The starting design is a 66-residue minibinder, two helices joined by a short loop, that lies against the helices of a hemerythrin domain-containing protein from Defluviicoccus. Every structure and outcome described here comes from a computer model of the interface, not from an experiment.

Target sequence: MSNLTELGQLLHEEHFRILVAVCGLENRVGGAYECQPLDAANAEDRHQLEELVAALDEVIGHHAFEETVIFPLIRQCGKRELTNALAIEHLAIEPMAMRLRVVADAMLQSGTGAERWSEFRAAASALIAEVLQHLQKEELNIVQHLDEFLDPQMDHQLALDHLADRANSRQPAFAL

Starting binder sequence: MSELEEIEERYERFEERFERDLEEFRKNLKHSRFPEQLEQLLEIFVEEFEKQKRAFEQFIERERRR

Backbone model:
């Protein structure tokens, strides 16, 4: 039974984190919560909003890594239509993620009224639908097949580079 | 602690985290507007987790025979 490449494992883990976050977000913005906005003055809700902002930033970074590293590798092997479709999906998702991030930041700084909560729920719902289809395509068509495009040495080096990039972009302030 | 024991502990922590997230995911799935799509996605991750678990168990078995 073949294992994922090192790089495939990293993407797979990133996808699962995104999936868990998206599923939790869908539950939190469901109809049962229409009149129960996230409240940044409540410590648990504040942590949820902060985790969401971090997750949205991770989505953007994940897409950037795929576009600069993963998609070129696959494109060289002749799967242009697949990578073009995935890149178009990134162009749809990223503005939705940014809009949701802007609303979440506003909630963290200025609080949540009914209109802002309605805006949050609408932005979240749009993002969720796009991300679920996108993740499924990447898992089925890229993650399981990376060994077809990478020799073990290139796989190892790209995985190390990705981990280093993730550590640098997420370095805490106390590391200064 | 031996190197093998450290590897086993890291895997056990990974396994515990995955199982927690899986349980939470399944609770949220019940209320989703996309239940079939979420179930299909979940199957991908569950199947891969089971493959990795089998491979890990075989690796540990071989290492203990050395």
């Amino acid at each position: 039974m073949s294992n994922l490449t090192e790089l495939g494992q990293l993407l797979h883990e990133e996808h699962f984190r995104i999936l868990v976050a998206v599923c939790g977000l869908e539950n939190r913005v469901g109809g049962a919560y229409e009149c129960q906005p996230l409240d940044a003055a409540n410590a648990e809700d504040r942590h949820q909003l902060e985790e969401l902002v971090a997750a949205l930033d991770e989505v953007i970074g994940h897409h950037a890594f795929e576009e600069t590293v993963i998609f070129p590798l696959i494109r060289q092997c002749g799967k242009r239509e697949l990578t073009n479709a995935l890149a178009i999906e990134h162009l749809a998702i990223e503005p939705m993620a940014m809009r949701l991030r802007v609303v979440a930041d506003a909630m963290l700084q200025s609080g949540t009224g009914a209109e802002r909560w309605s805006e949050f729920r609408a932005a979240a719902s749009a993002l969720i639908a796009e991300v679920l289809q996108h993740l499924q395509k990447e898992e089925l068509n890229i993650v399981q097949h990376l060994d077809e495009f990478l020799d073990p040495q290139m796989d190892h080096q790209l995985a190390l580079d990705h981990l280093a990039d993730r550590a640098n972009s997420r370095q805490p302030a106390f590391a200064l | 602690m031996s190197e093998l024991e450290e590897i086993e502990e890291r895997y056990e922590r990974f396994e515990e985290r995955f199982e927690r997230d899986l349980e939470e995911f399944r609770k949220n799935l019940k209320h989703s507007r996309f239940p079939e799509q979420l179930e299909q996605l979940l199957e991908i991750f569950v199947e891969e987790f089971e493959k990795q678990k089998r491979a890990f168990e075989q690796f540990i078995e071989r290492e203990r025979r050395r």

The binder's first helix lays F18 and D21 against target F16, and F25 against target L19 and C23. Its loop meets target E26 through S32, R33 and F34. On its second helix, L41 and I44 cover a stretch of the target from L132 to L140, while F45 sits among target H12, H15, F16, L19 and E139. Each step mutates the best binder so far, called the parent, and is compared with it.

The first step, D21V, is predicted to impair binding severely. In the parent, this first-helix aspartate rests against target F16; with valine, the model finds no reliable placement for the binder. A hydrophobic group might seem a natural partner for an aromatic ring, but valine gives up the charge and is branched close to the backbone, which suits a helix poorly.

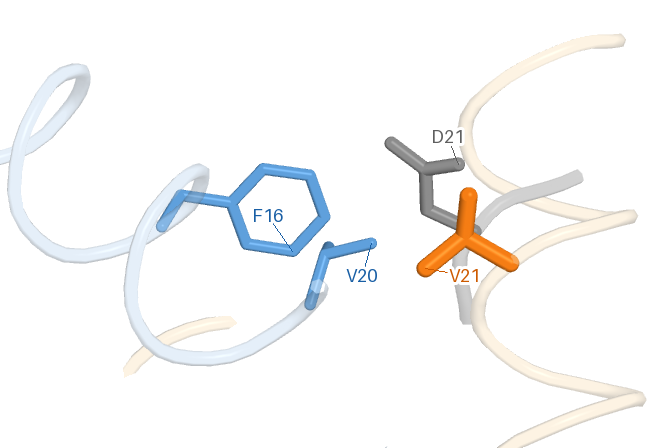
D21V beside target F16 and V20, with the old side chain in gray, the new one in orange and target residues in blue. Dashes in these pictures mark polar contacts in a single prediction; the text goes by what most predictions agree on, which may be fewer bonds.

L29K is predicted to be neutral. Near the end of the first helix, leucine only grazes target C23, and lysine does the same. In the binder's loop, R33 gains packing against target E26 while S32 loses its hydrogen bond to it. The parent is kept.

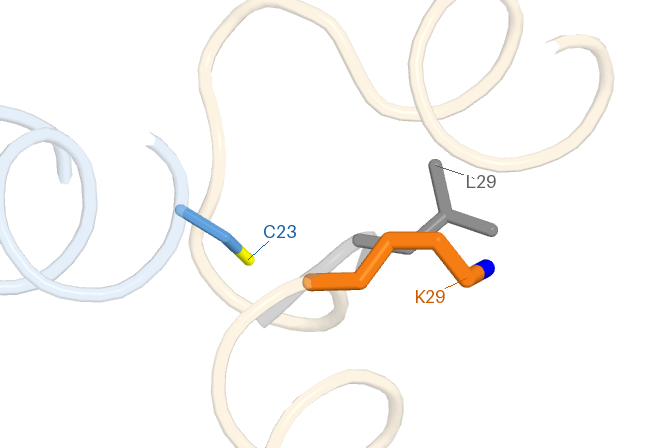
L29K shown with target C23.

The calculation strongly disfavors D21M. The aspartate's contact with target F16 gives way to a complex that cannot be modelled with confidence. Methionine is flexible, unbranched and comfortable in helices, so valine's shape is unlikely to be the whole explanation; losing polarity is what the two mutations share.

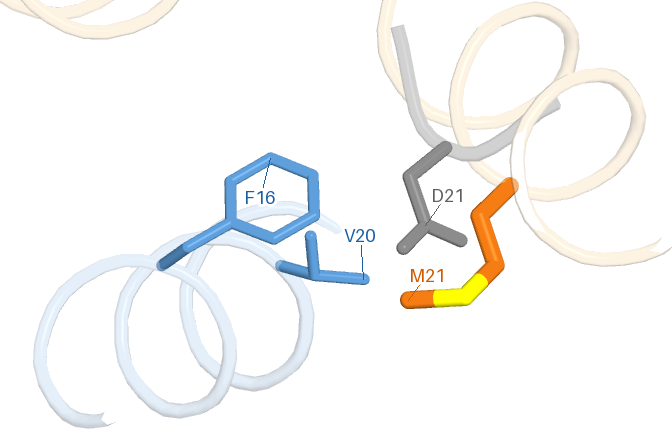
D21M next to target F16 and V20.

S2T makes no appreciable difference to predicted binding. Neither serine nor threonine holds a lasting contact with the target from the binder's N-terminal tip, so the extra methyl group has little to act on. Serine stays.

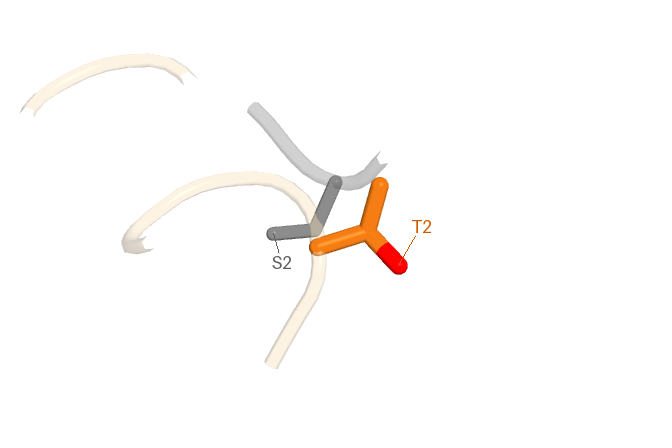
S2T, with no target residue close enough to be drawn.

With F45T, the binder is far less likely to bind, by the model. The phenylalanine reaches from the second helix to target H12, H15, F16, L19 and E139, and with threonine no dependable pose remains. A small polar side chain presumably cannot fill the space that the ring occupies.

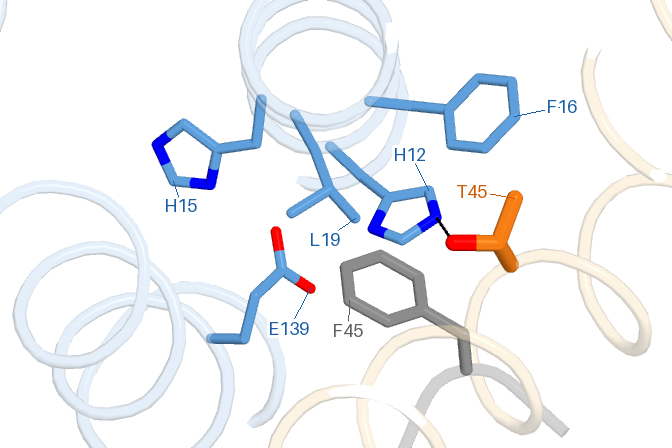
F45T among target H12, H15, F16, L19 and E139.

R54A leaves predicted binding about where it was. The arginine, late in the second helix, just brushes target M1, and alanine makes no persistent contact. That touch appears dispensable, but removing it brings no gain, and the mutation is not kept.

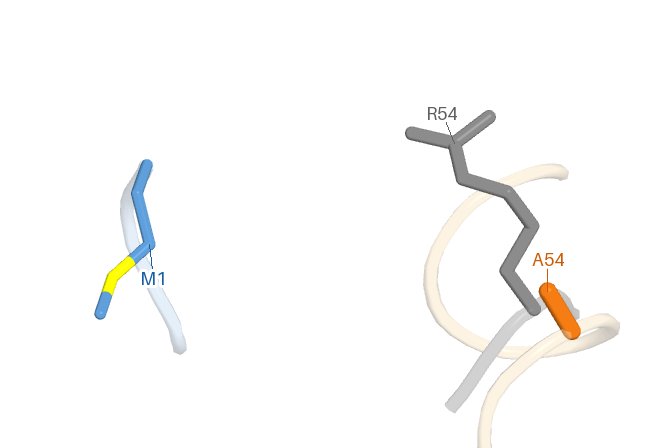
R54A near target M1.

D21N is predicted to diminish binding. Asparagine keeps the contact with target F16 and adds one with V20, so the contacts do not explain the decline. It has nearly the shape of aspartate without the charge, which suggests that the carboxylate matters, while polarity alone is enough to preserve a pose.

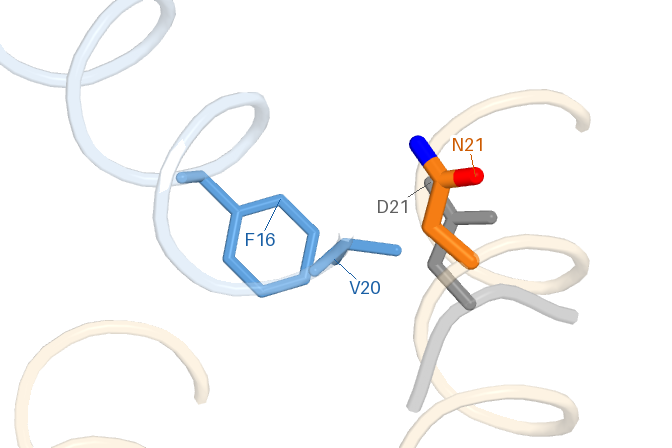
D21N alongside target F16 and V20.

D21I+I44D is predicted to be highly deleterious. In the parent, D21 touches target F16 and I44 lies against target E139 and L140; the double mutant has no trustworthy pose. Isoleucine is another hydrophobic replacement at 21, and aspartate at 44 would bring a negative charge near E139. Either could be responsible, and this step cannot separate them.

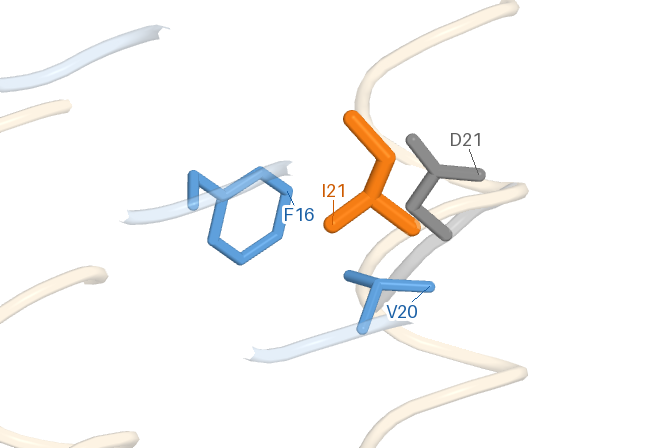
D21I with target F16 and V20, the variant laid onto the earlier design's pose.

F45M is predicted to impair binding sharply. The ring's packing around target H12, H15 and F16 is lost along with any confident placement. Methionine is sizeable and hydrophobic, so taken with the threonine result, this suggests that the site needs the broad, rigid face of an aromatic ring.

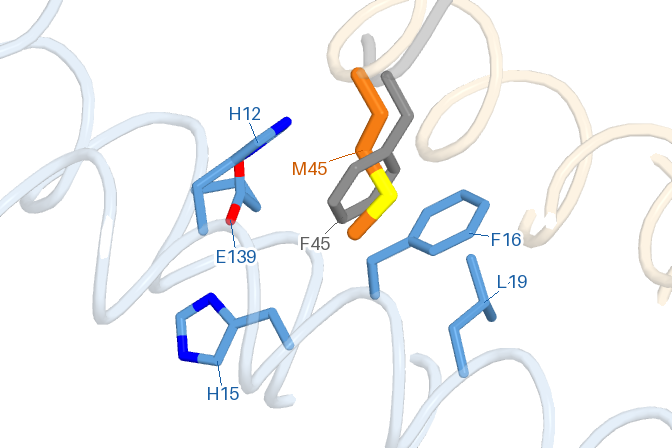
F45M surrounded by target H12, H15, F16, L19 and E139.

L41F is disfavored by the calculation. On the second helix, leucine contacts target L19, L132, L135 and Q136; phenylalanine exchanges L132 for E139. Binder F34 also loses target I128 and A129, and binder Q40 loses its hydrogen bond to target Q136. The larger ring may be pushing this part of the binder away from the target.

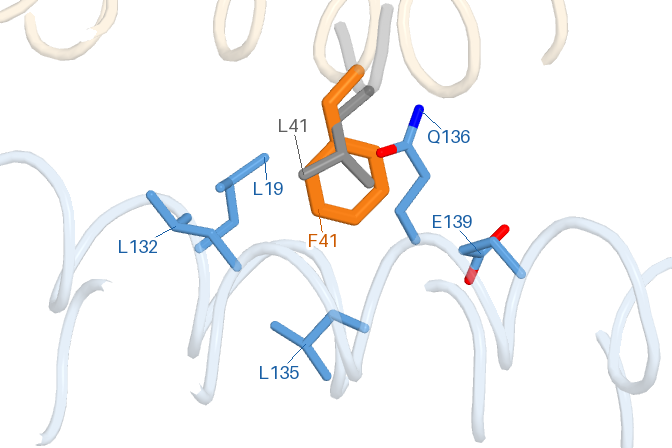
L41F with target L19, L132, L135, Q136 and E139.

S32T is predicted to improve binding. The loop serine hydrogen-bonds to target E26, whereas threonine packs against both E26 and N27. Nearby, binder F25 gains target V20, and binder N28 gains target G24 and a backbone hydrogen bond with N27, while binder F34 loses its packing on target E26, I128 and A129. The added methyl group may help settle the end of the first helix against the target. This design becomes the parent.

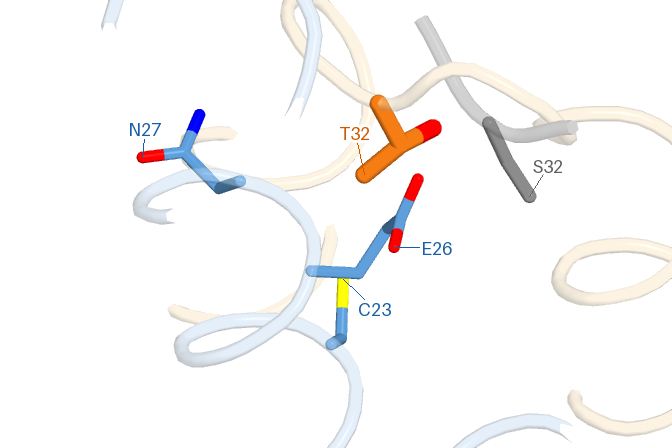
S32T beside target C23, E26 and N27.

D21Q makes the new parent less likely to bind, by the model. Glutamine still lies against target F16, though binder L38 loses contact with target C23. As with asparagine, a neutral amide preserves the pose but falls short of aspartate, again pointing to a role for the charge.

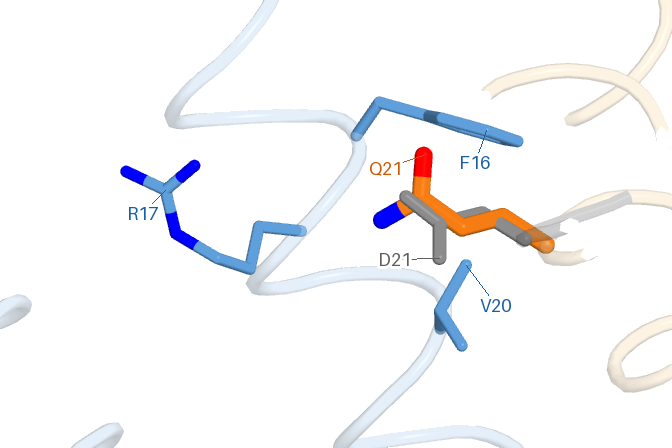
D21Q near target F16, R17 and V20.

I7P+F45L is predicted to diminish binding greatly. Binder I7 has no stable target contact in the parent, F45 fills its site around target H12 and F16, and the mutant cannot be placed reliably. Proline could disrupt the first helix, and leucine again removes the aromatic ring. The result agrees with the other replacements of F45, but cannot be assigned to leucine alone.

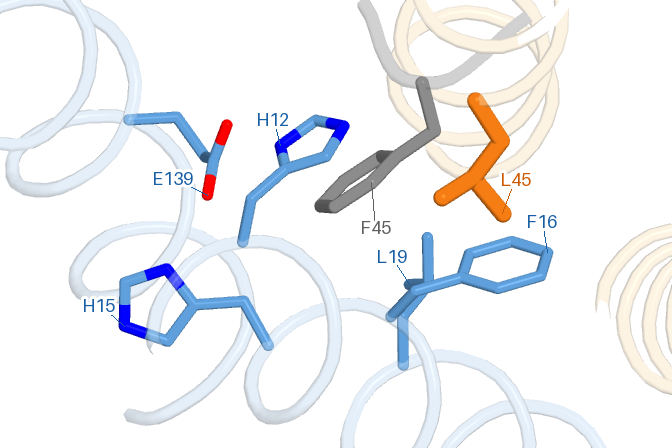
F45L among target H12, H15, F16, L19 and E139, the variant laid onto the earlier design's pose.

F34Y is predicted to be deleterious. In the current parent, this loop phenylalanine makes only glancing contact with target E26. Tyrosine packs against E26 and I128, but binder L29 loses target C23. One possible reading is that closer contact on this side of the loop comes at the expense of the first helix.

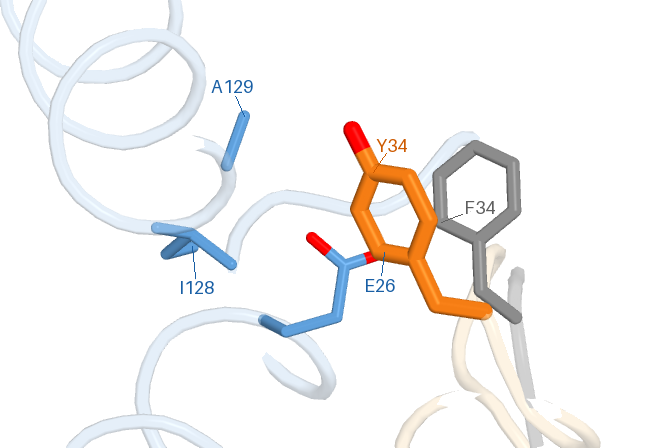
F34Y with target E26, I128 and A129.

The calculation disfavors R33V. The loop arginine forms a salt bridge with target E26 and a hydrogen bond to S125, although it also lies near the positive R121. Valine keeps the backbone hydrogen bond to E26 and the packing on E26 and G30, but cannot make those polar side-chain contacts. Binder F34 regains target E26 and I128, while binder N28 loses its backbone bond with target N27, and L29 again leaves target C23. Both the lost charge pair and the shifted loop could contribute.

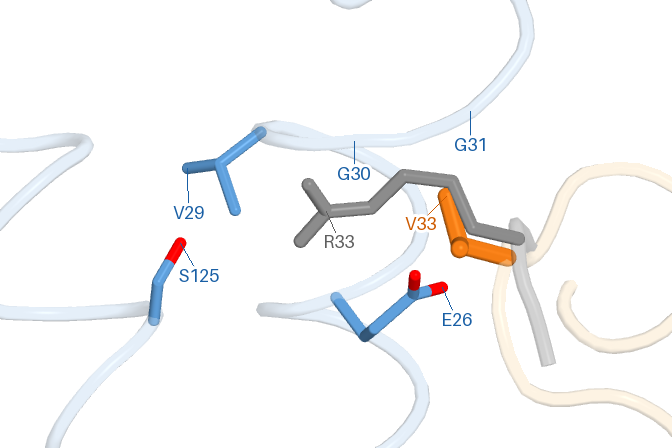
R33V near target E26, V29, G30, G31 and S125.

F14Y is predicted to boost binding. Both rings pack against target E13 from the first helix, and binder R33 loses its backbone hydrogen bond to target E26 and its bond to S125. These contacts do not account for the gain, though a hydroxyl plausibly suits the polar surroundings of target Q9, H12 and E13. The mutation joins S32T in the parent.

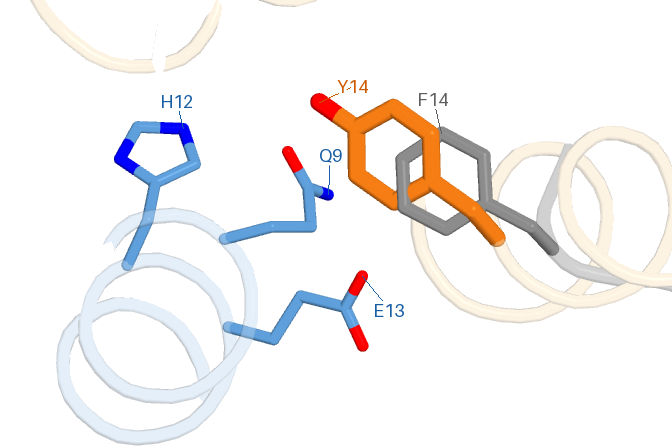
F14Y beside target Q9, H12 and E13.

Q37R+L41V is favored by the calculation. Both positions are on the second helix. Glutamine packs against target L132, whereas arginine only skims L132 and Q133; valine keeps target L19 but gives up L132, L135 and Q136. Binder N28, R33 and I44 lose packing on target N27, G30 and E139, respectively. At the far end of the binder, E3 and I7 reach target H156, and I7 also meets target E6. Less bulk at 41 may let the binder settle differently, consistent with the phenylalanine result, but neither mutation is tested alone. Both are carried forward.

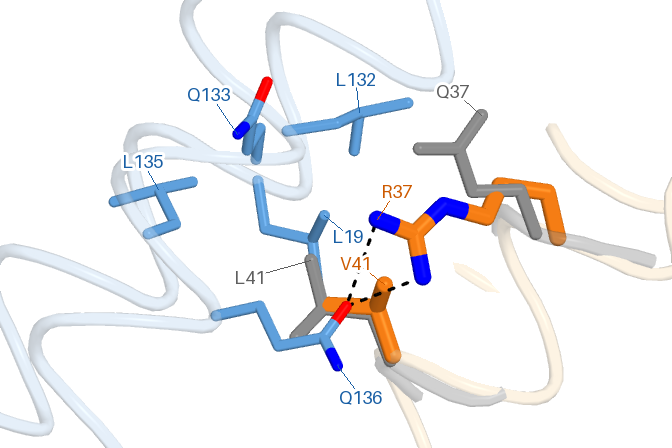
Q37R+L41V with target L19, L132, Q133, L135 and Q136.

The best design overall is F14Y+S32T+Q37R+L41V. It is predicted to bind far better than the starting design, and its interface is modelled with confidence.

Final binder sequence: MSELEEIEERYERYEERFERDLEEFRKNLKHTRFPERLEQVLEIFVEEFEKQKRAFEQFIERERRR

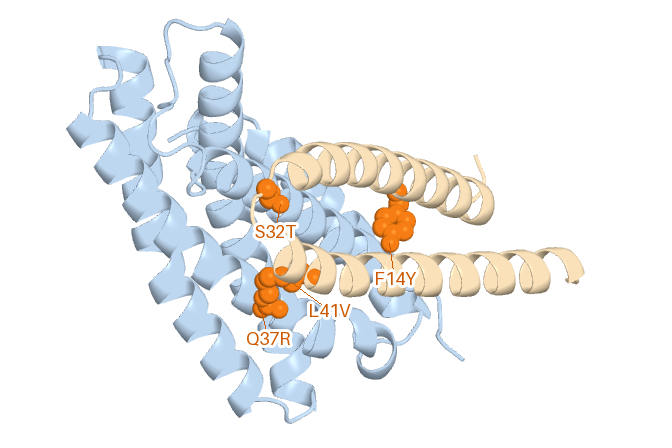
The final complex, with the target in pale blue, the binder in pale orange and the side chains that differ from the start as orange spheres.

For this target, the predictions favor a binder centered on the helical face that runs from target H12 through F16 and L19 to C23. Binder F45 appears to be the anchor, and every variant lacking its ring loses a confident pose. Binder F18, L22 and L42 add hydrophobic cover for target F16, and F25 spans target L19, V20 and C23, though these positions are not tested by mutation. Position 21 favors aspartate despite its nonpolar neighbors on the target: amides are predicted to weaken binding, and hydrophobic side chains to weaken it much more.

Around that center, the predictions favor threonine at binder position 32, against target E26 and N27, and tyrosine at 14, which in the final model hydrogen-bonds to target H12. Valine at 41 is favored together with arginine at 37. Binder R10 and R17 form salt bridges with target E6 and E13, although R17 also lies close to the like-charged target R166. The tested mutations at binder positions 2, 29 and 54 make little predicted difference.

The calculations argue against removing the ring at 45 or the charge at 21, and against phenylalanine at 41, valine at 33 or tyrosine at 34. They also caution against choosing a mutation for its added contacts alone, since D21N and F34Y each touch more of the target and are still predicted to impair binding.